The surface that the binder covered was mostly helical, with a nonpolar patch of methionine, phenylalanine and leucine bordered by charged side chains. It belonged to a glutathione S-transferase C-terminal domain-containing protein from Sphingosinicellaceae, and the sequence used may be just one domain of it. The binder was a 125-residue nanobody, with three binding loops (CDR1 to CDR3) on a supporting framework. Every structure and outcome here was computed, and nothing was measured.

Target sequence: MNTRRQYPGFALAADARADVRRVEALWEEGLARFGGPWLAGPDWGAADIMFTPVASRFTTYDVALSPAAEGLRQRLMAHPFMAEWCAAAETEGHVLARYER

Starting binder: DVQLVESGGGLVNPGGSLRLSCAASGRTFDILLSGWFRQAPGKEREFVVAILSSGSTFDAVSLEGRFTISRDNAKNTVYLQINSLRPEDTAVYYCASLPVDLDDDDRILDYDLYWGQGTLVTVSS

Here is the predicted structure of the unmutated complex.
Amino acid sequence: MNTRRQYPGFALAADARADVRRVEALWEEGLARFGGPWLAGPDWGAADIMFTPVASRFTTYDVALSPAAEGLRQRLMAHPFMAEWCAAAETEGHVLARYER
Amino acid sequence: DVQLVESGGGLVNPGGSLRLSCAASGRTFDILLSGWFRQAPGKEREFVVAILSSGSTFDAVSLEGRFTISRDNAKNTVYLQINSLRPEDTAVYYCASLPVDLDDDDRILDYDLYWGQGTLVTVSS
Repeated sequence: MNTRRQYPGFALAADARADVRRVEALWEEGLARFGGPWLAGPDWGAADIMFTPVASRFTTYDVALSPAAEGLRQRLMAHPFMAEWCAAAETEGHVLARYER
Repeated sequence: DVQLVESGGGLVNPGGSLRLSCAASGRTFDILLSGWFRQAPGKEREFVVAILSSGSTFDAVSLEGRFTISRDNAKNTVYLQINSLRPEDTAVYYCASLPVDLDDDDRILDYDLYWGQGTLVTVSS
């Protein structure tokens, strides 16, 4: 049992929660207006790149999102760019925030 | 309507430092996310670093922490500090922003980024 790990359920500060709500609303609006699967429509673009690190942080802290925003988070985390973003030795830490068995 | 103007580019020696600025003007909406991209001659534009309105920062892993973004909300200005400059950092640096108004979701701007004109950084070899 690895009880020394940091828990992903750590409570977010008020400023961080406000950022989560703002990003969530933006993702919902872009997906609704442009039809997905990416923020500007069918093609991966600069906005998606800029939000990939945000999606990684949402994953690390197990942030609750609406269904549409959660879908985008998962697509961003699955994109090959995400592997490049997390190429450091800490890749296991980011993936670990997903589940503990 | 948002206009972004970069400044601070120039010729520098290897190992040197530069600070780029990106001033936003004319906007009536909050800017949630700002960032820097760069485009070297003959290459695709690539991501460098981003910052949220809260101050949280996100940089490309390949840049090894040499690039630091910051912002001054009172001046609507985003900065890029570039340290330990190398010849491969030679590029046109572009500021990009995603201004949004979360109080009026039906009036959100395009979800394409607003771009500045670019500022050239040349690192002598």

Numbering runs sequentially along each chain and follows no antibody scheme. Each step made one or more substitutions in the template, meaning the best design up to that point, and was judged against it.

## Step 1: position 98

With isoleucine in place of Leu98 in CDR3, I'd call the design a large winner for predicted binding. Leucine had packed against target Leu26 and Phe51, whereas isoleucine lay against Met50 and Phe51. Branching closer to the backbone may have suited this nonpolar patch better. In CDR2, binder Ser53 and Ser54 also gained hydrogen bonds to target Asp19, although two packing contacts were lost elsewhere. Ile98 entered the template.

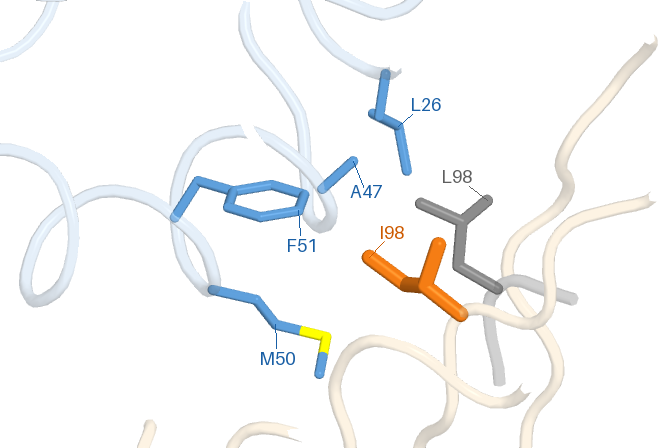
Isoleucine in place of Leu98 near target Leu26, Ala47, Met50 and Phe51, with the old side chain gray, the new one orange and target residues blue. Dashes in these pictures mark polar contacts in a single prediction; the description keeps to bonds found in a majority of the models.

## Step 2: positions 30, 33, 54 and 59

This mutant had leucine in place of Asp30, methionine in place of Leu33, threonine in place of Ser54 and serine in place of Asp59; predicted binding diminished. Positions 30 and 59 hardly met the target before or after, and binder Met33 added target Val54 to its neighbors. Binder Thr54 kept one hydrogen bond to target Asp19 but lost the backbone one, along with packing on Asp15. That may have mattered, but no substitution was tested alone, and none was kept.

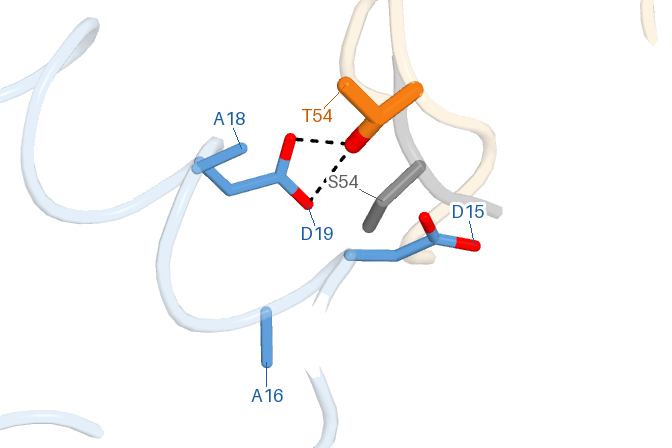
Threonine in place of Ser54, near target Asp15, Ala16 and Asp19.

## Step 3: position 111

Given methionine in place of Tyr111 in CDR3, the binder was predicted to bind much less readily. Tyrosine had rested on target Leu26 and Gly30 and hydrogen-bonded to the backbone of Leu39. Methionine kept the packing and reached target Phe34, but lost the bond, and several framework contacts went too. Nonpolar bulk alone was apparently insufficient, and tyrosine stayed.

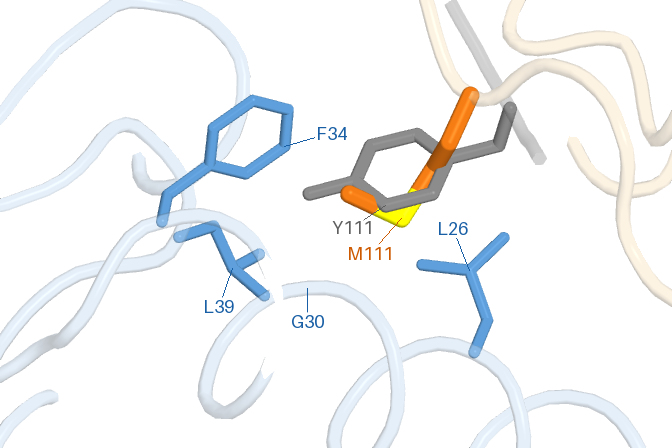
Methionine in place of Tyr111, near target Leu26, Gly30, Phe34 and Leu39.

## Step 4: position 58

Tyrosine in place of Phe58 in CDR2 seemed to hurt predicted binding. Both rings packed against target Pro53, Val54 and Arg57, while binder Phe47 lost its contact with target Trp85. The added hydroxyl gained no hydrogen bond and may have been awkward to accommodate. Phenylalanine was retained.

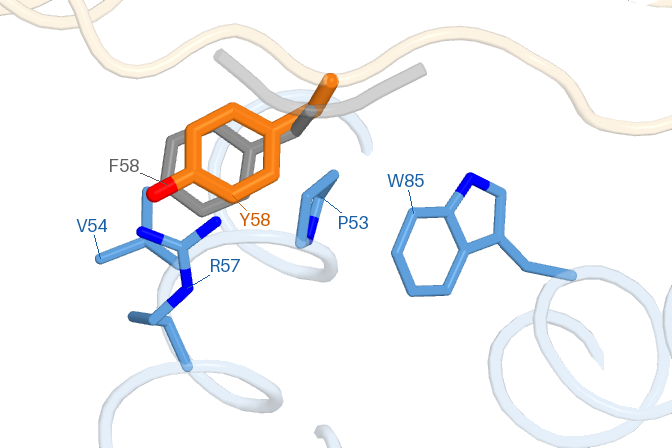
Tyrosine in place of Phe58, near target Pro53, Val54, Arg57 and Trp85.

## Step 5: positions 53, 98, 108 and 113

This step put arginine in place of Ser53, tyrosine in place of Ile98, histidine in place of Ile108 and threonine in place of Leu113; relative to the template, predicted binding deteriorated sharply. The binder could no longer be placed reliably. The original serine had hydrogen-bonded to target Asp19, and the other three had packed on Met50 and Phe51, Ala25 and Glu29, and Ala46, respectively. Changing size and polarity at four contact points probably disturbed too much, though the blame could not be divided. All four were dropped.

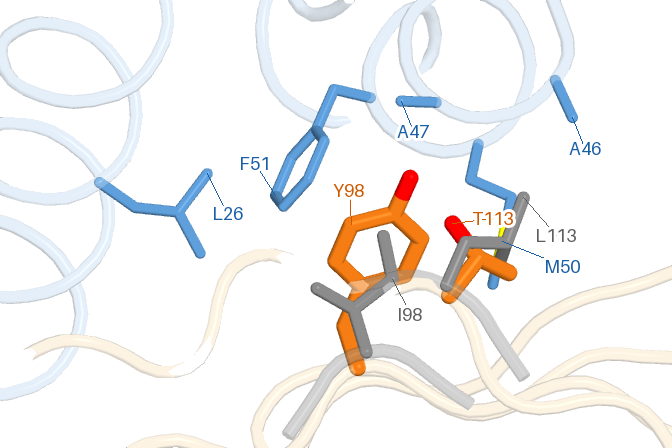
Tyrosine in place of Ile98 and threonine in place of Leu113, near target Leu26, Ala46, Met50 and Phe51.

## Step 6: position 100

Where glutamine stood in place of Val100 in CDR3, predicted affinity fell steeply. Valine had only grazed target Leu26, yet the variant had no dependable binding position. So slight a contact did not explain the loss; perhaps a nonpolar side chain helped hold the loop's shape. Valine remained.

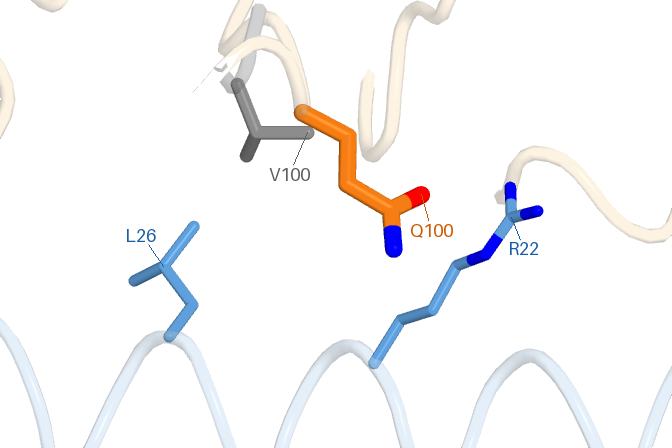
Glutamine in place of Val100, laid onto the earlier design's pose beside target Arg22 and Leu26.

## Step 7: position 111

I'd call tryptophan in place of Tyr111 a winner for predicted binding. It gave up tyrosine's hydrogen bond to target Leu39 but extended the packing from Leu26 and Gly30 to Glu29, Leu39 and Ala47. It also hydrogen-bonded to target Glu29 and, through the backbone, to Arg33. Taken with the methionine result, this suggested a preference for a broad ring able to donate a hydrogen bond. Trp111 joined the template.

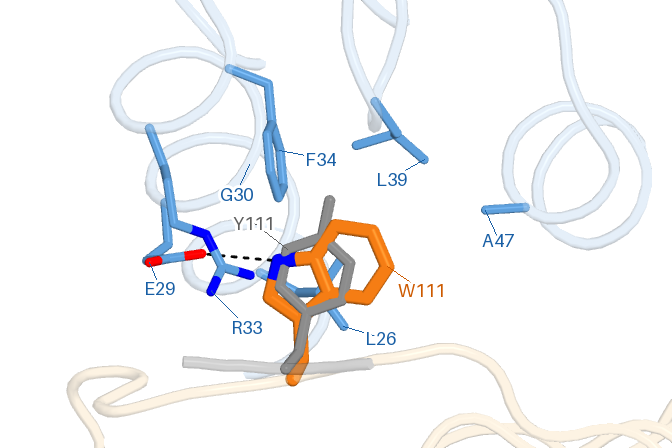
Tryptophan in place of Tyr111, near target Leu26, Glu29, Arg33, Leu39 and Ala47.

## Step 8: position 108

The next mutant had valine in place of Ile108 in CDR3, and its predicted binding diminished. One carbon shorter, valine still met target Ala25 and Glu29 but no longer Leu26. Binder Trp111 also lost its hydrogen bond to target Glu29. The longer side chain seemed to fit this version of the loop better, and it stayed.

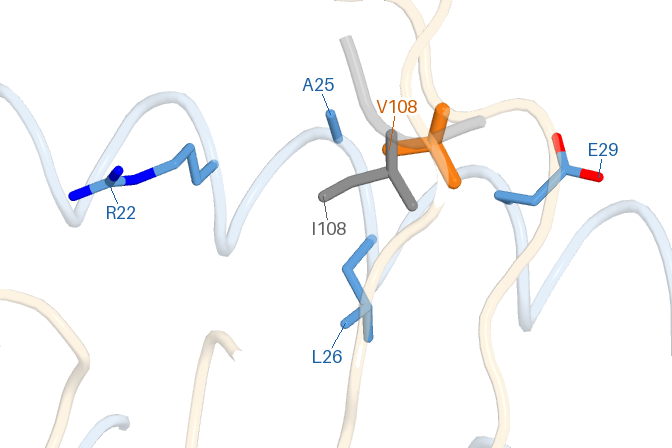
Valine in place of Ile108, near target Arg22, Ala25, Leu26 and Glu29.

## Step 9: position 100

Carrying leucine in place of Val100, the binder was predicted to bind about as before. Where valine had brushed target Leu26, leucine packed on it and on Arg22, and binder Asp30 gained a salt bridge to that arginine. The extra contacts brought no clear benefit, so the template kept valine.

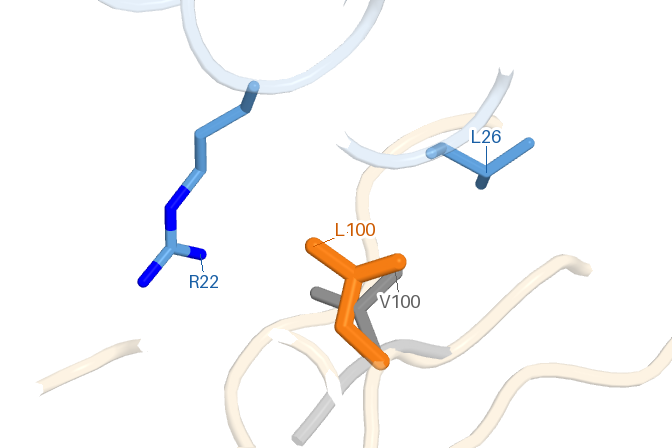
Leucine in place of Val100, near target Arg22 and Leu26.

## Step 10: position 100

Asparagine in place of Val100 seemed to hurt predicted binding badly. It left target Leu26 and only skimmed Arg22. Nearby, binder Asp110 lost its salt bridge to target Arg33, and binder Trp111 its hydrogen bond to Glu29. Two amides had now fared poorly where leucine was tolerated, suggesting that the loop needed a nonpolar residue here. Asparagine was discarded.

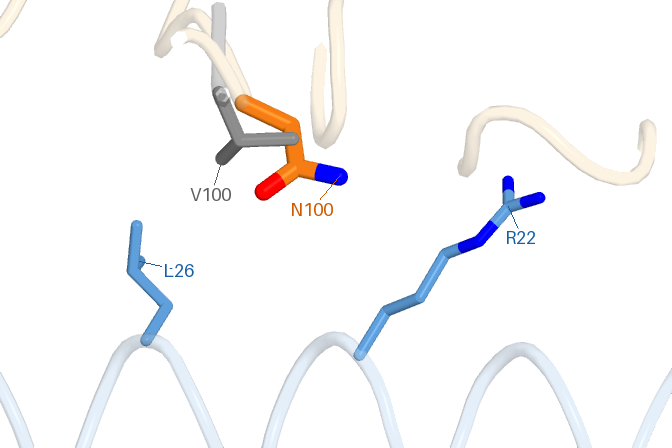
Asparagine in place of Val100, near target Arg22 and Leu26.

## Step 11: position 106

With tryptophan in place of Asp106 in CDR3, predicted binding deteriorated greatly against the template. Aspartate had sat just within reach of target Arg22, and the variant yielded no trustworthy complex. A bulky ring may have crowded the loop or removed a useful attraction to the arginine, but the contacts could not settle this. Aspartate stayed.

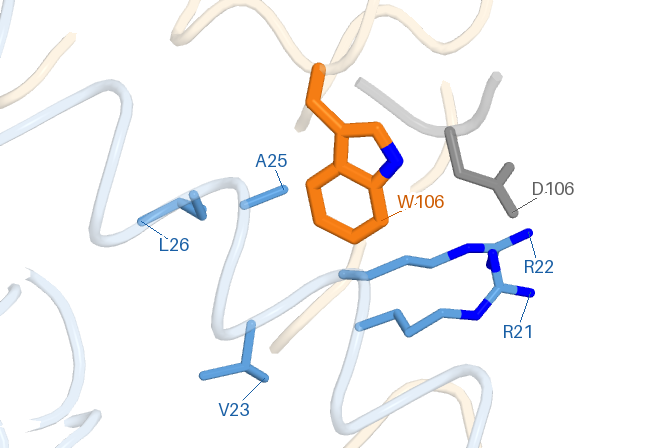
Tryptophan in place of Asp106, laid onto the earlier design's pose near target Arg22, Ala25 and Leu26.

## Step 12: positions 32, 34, 56 and 58

Where the binder had tryptophan in place of Leu32, alanine in place of Ser34, arginine in place of Ser56 and methionine in place of Phe58, predicted affinity dropped a long way. Binder Arg56 made salt bridges to target Asp15 and Asp19, and position 34 stayed peripheral. However, binder Trp32 lost target Val23, and binder Met58 lost Pro53 and Arg57, keeping only Val54. The new charge pairs apparently could not offset the poorer packing, though no single cause was isolated. The template was unchanged.

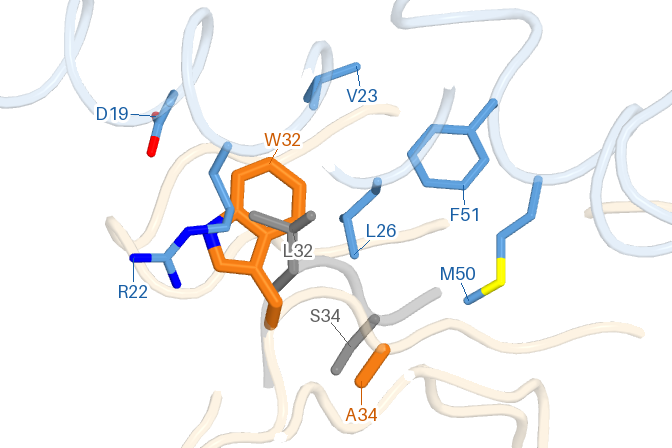
Tryptophan in place of Leu32 and alanine in place of Ser34, near target Arg22, Val23, Leu26 and Met50.

## Step 13: positions 56, 108, 109 and 110

This step combined valine in place of Ser56, valine in place of Ile108, isoleucine in place of Leu109 and glycine in place of Asp110; I'd call it a winner for predicted binding. Binder Val56 found a nonpolar partner in target Phe10, which serine had lacked. Binder Val108 packed on target Arg22, Ala25 and Leu26, exchanging Glu29 for Arg22, while position 109 remained marginal. Glycine gave up the salt bridge to target Arg33, and binder Trp111 gained a hydrogen bond to the backbone of target Leu26.

Val108 had been unfavorable alone, so its effect may have depended on its neighbors, or the other changes outweighed it. All four were carried forward.

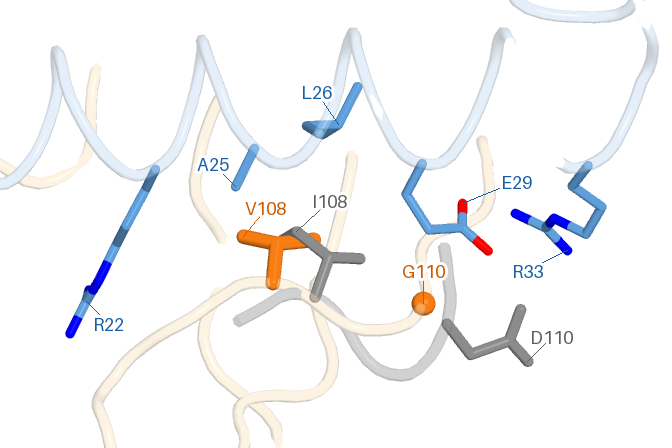
Valine in place of Ile108 and glycine in place of Asp110, near target Arg22, Leu26, Glu29 and Arg33.

## Step 14: positions 33, 35, 54 and 108

This mutant had glycine in place of Leu33, aspartate in place of Gly35, asparagine in place of Ser54 and isoleucine in place of Val108; predicted binding was greatly diminished. The binder sat differently on the target. Its position 33 lost target Met50 and Phe51, position 54 lost its hydrogen bonds to Asp19, and position 108 held only Leu26. Binder Asp35 did hydrogen-bond to the backbone of target Ala46. Removing a nonpolar anchor while adding a charge nearby could explain the shift, but the effects were inseparable. Nothing was kept.

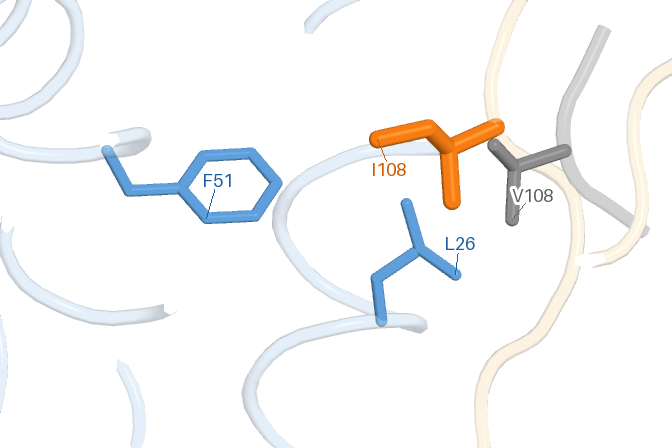
Isoleucine in place of Val108 near target Leu26 and Phe51, with the old binder laid onto the new pose.

## Step 15: position 110

With aspartate in place of Gly110, the binder was predicted to bind far less readily. Glycine had lightly touched target Glu29. The restored aspartate made no lasting contact and did not recover its bridge to target Arg33, while binder Asp106 and Val108 lost their hold on target Arg22. This single reversal showed that glycine mattered in the current loop, perhaps by allowing a backbone shape that aspartate resisted. Glycine stayed.

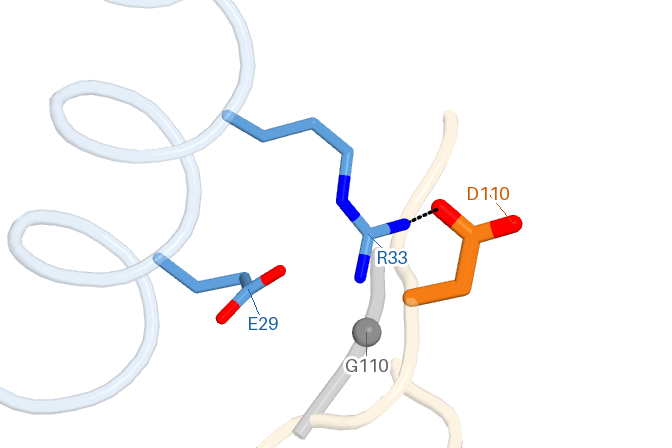
Aspartate in place of Gly110, near target Glu29 and Arg33.

## Step 16: position 32

Methionine in place of Leu32 in CDR1 seemed to hurt predicted binding severely. Leucine had packed against target Asp19, Arg22 and Val23, whereas methionine met only Arg22. Binder Phe47 also lost target Met50 and Trp85. A flexible, unbranched chain probably filled this spot less well, and leucine was kept.

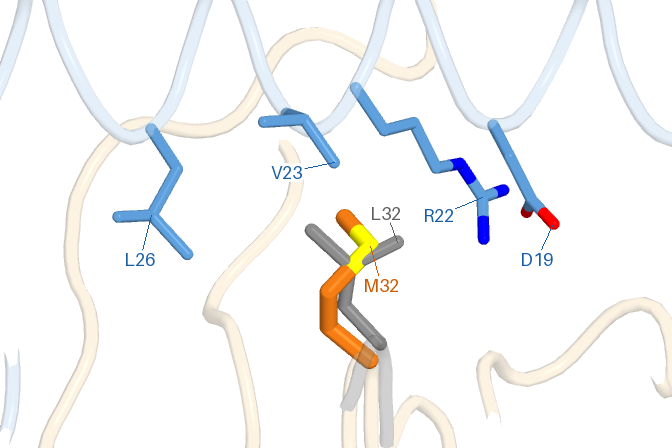
Methionine in place of Leu32, near target Asp19, Arg22, Val23 and Leu26.

## Step 17: position 32

With phenylalanine in place of Leu32, predicted binding deteriorated relative to the template. The ring kept target Arg22 and Val23 but lost Asp19, and binder Ser53 lost its hydrogen bond to that aspartate. As with methionine, being nonpolar was not enough, and leucine's compact, branched shape seemed the better match. Leucine remained.

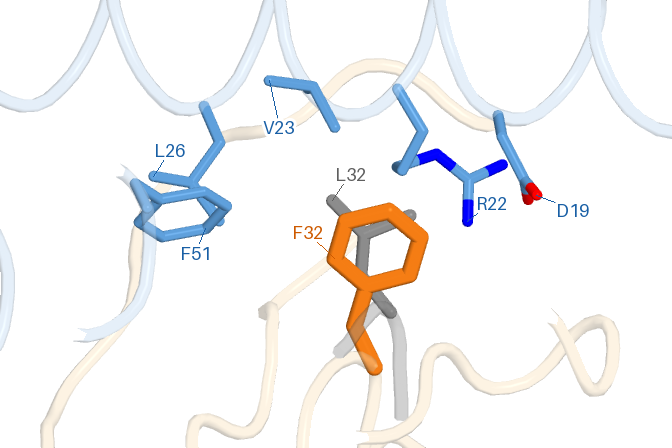
Phenylalanine in place of Leu32, near target Asp19, Arg22, Val23 and Leu26.

## What the predictions favored

The best design overall came from step 13 and carried Val56, Ile98, Val108, Ile109, Gly110 and Trp111. It was predicted to bind far better than the starting binder, with a confidently modelled interface.

Final binder: DVQLVESGGGLVNPGGSLRLSCAASGRTFDILLSGWFRQAPGKEREFVVAILSSGVTFDAVSLEGRFTISRDNAKNTVYLQINSLRPEDTAVYYCASIPVDLDDDDRVIGWDLYWGQGTLVTVSS

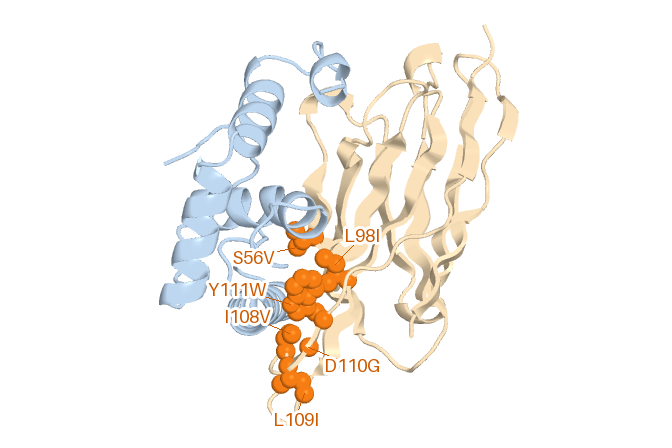
The whole final complex, with the target pale blue, the binder pale orange and side chains that differ from the start as orange spheres.

The predictions favored nonpolar cover over target Met50 and Phe51, supplied by binder Leu33 and Ile98, with framework Phe37 and Phe47 also on Met50. They favored tryptophan at binder position 111, packing and hydrogen-bonding around target Leu26 and Glu29, leucine at 32 against target Arg22 and Val23, and phenylalanine at 58 across target Pro53, Val54 and Arg57.

Around the edge, the best model used small hydrogen-bonding side chains, binder Ser53 and Ser54, at target Asp19, and placed binder Val56 on target Phe10. Binder Asp106 and Arg107 formed salt bridges with target Arg22 and Glu28, respectively. Within CDR3, the predictions favored valine or leucine at 100 and, alongside Val108 and Ile109, glycine at 110.

They argued against amides at binder position 100, methionine at 32 or 111, an aromatic ring at 32, tyrosine at 58 and tryptophan at 106. They also gave little reason to trade well-fitted packing for extra salt bridges.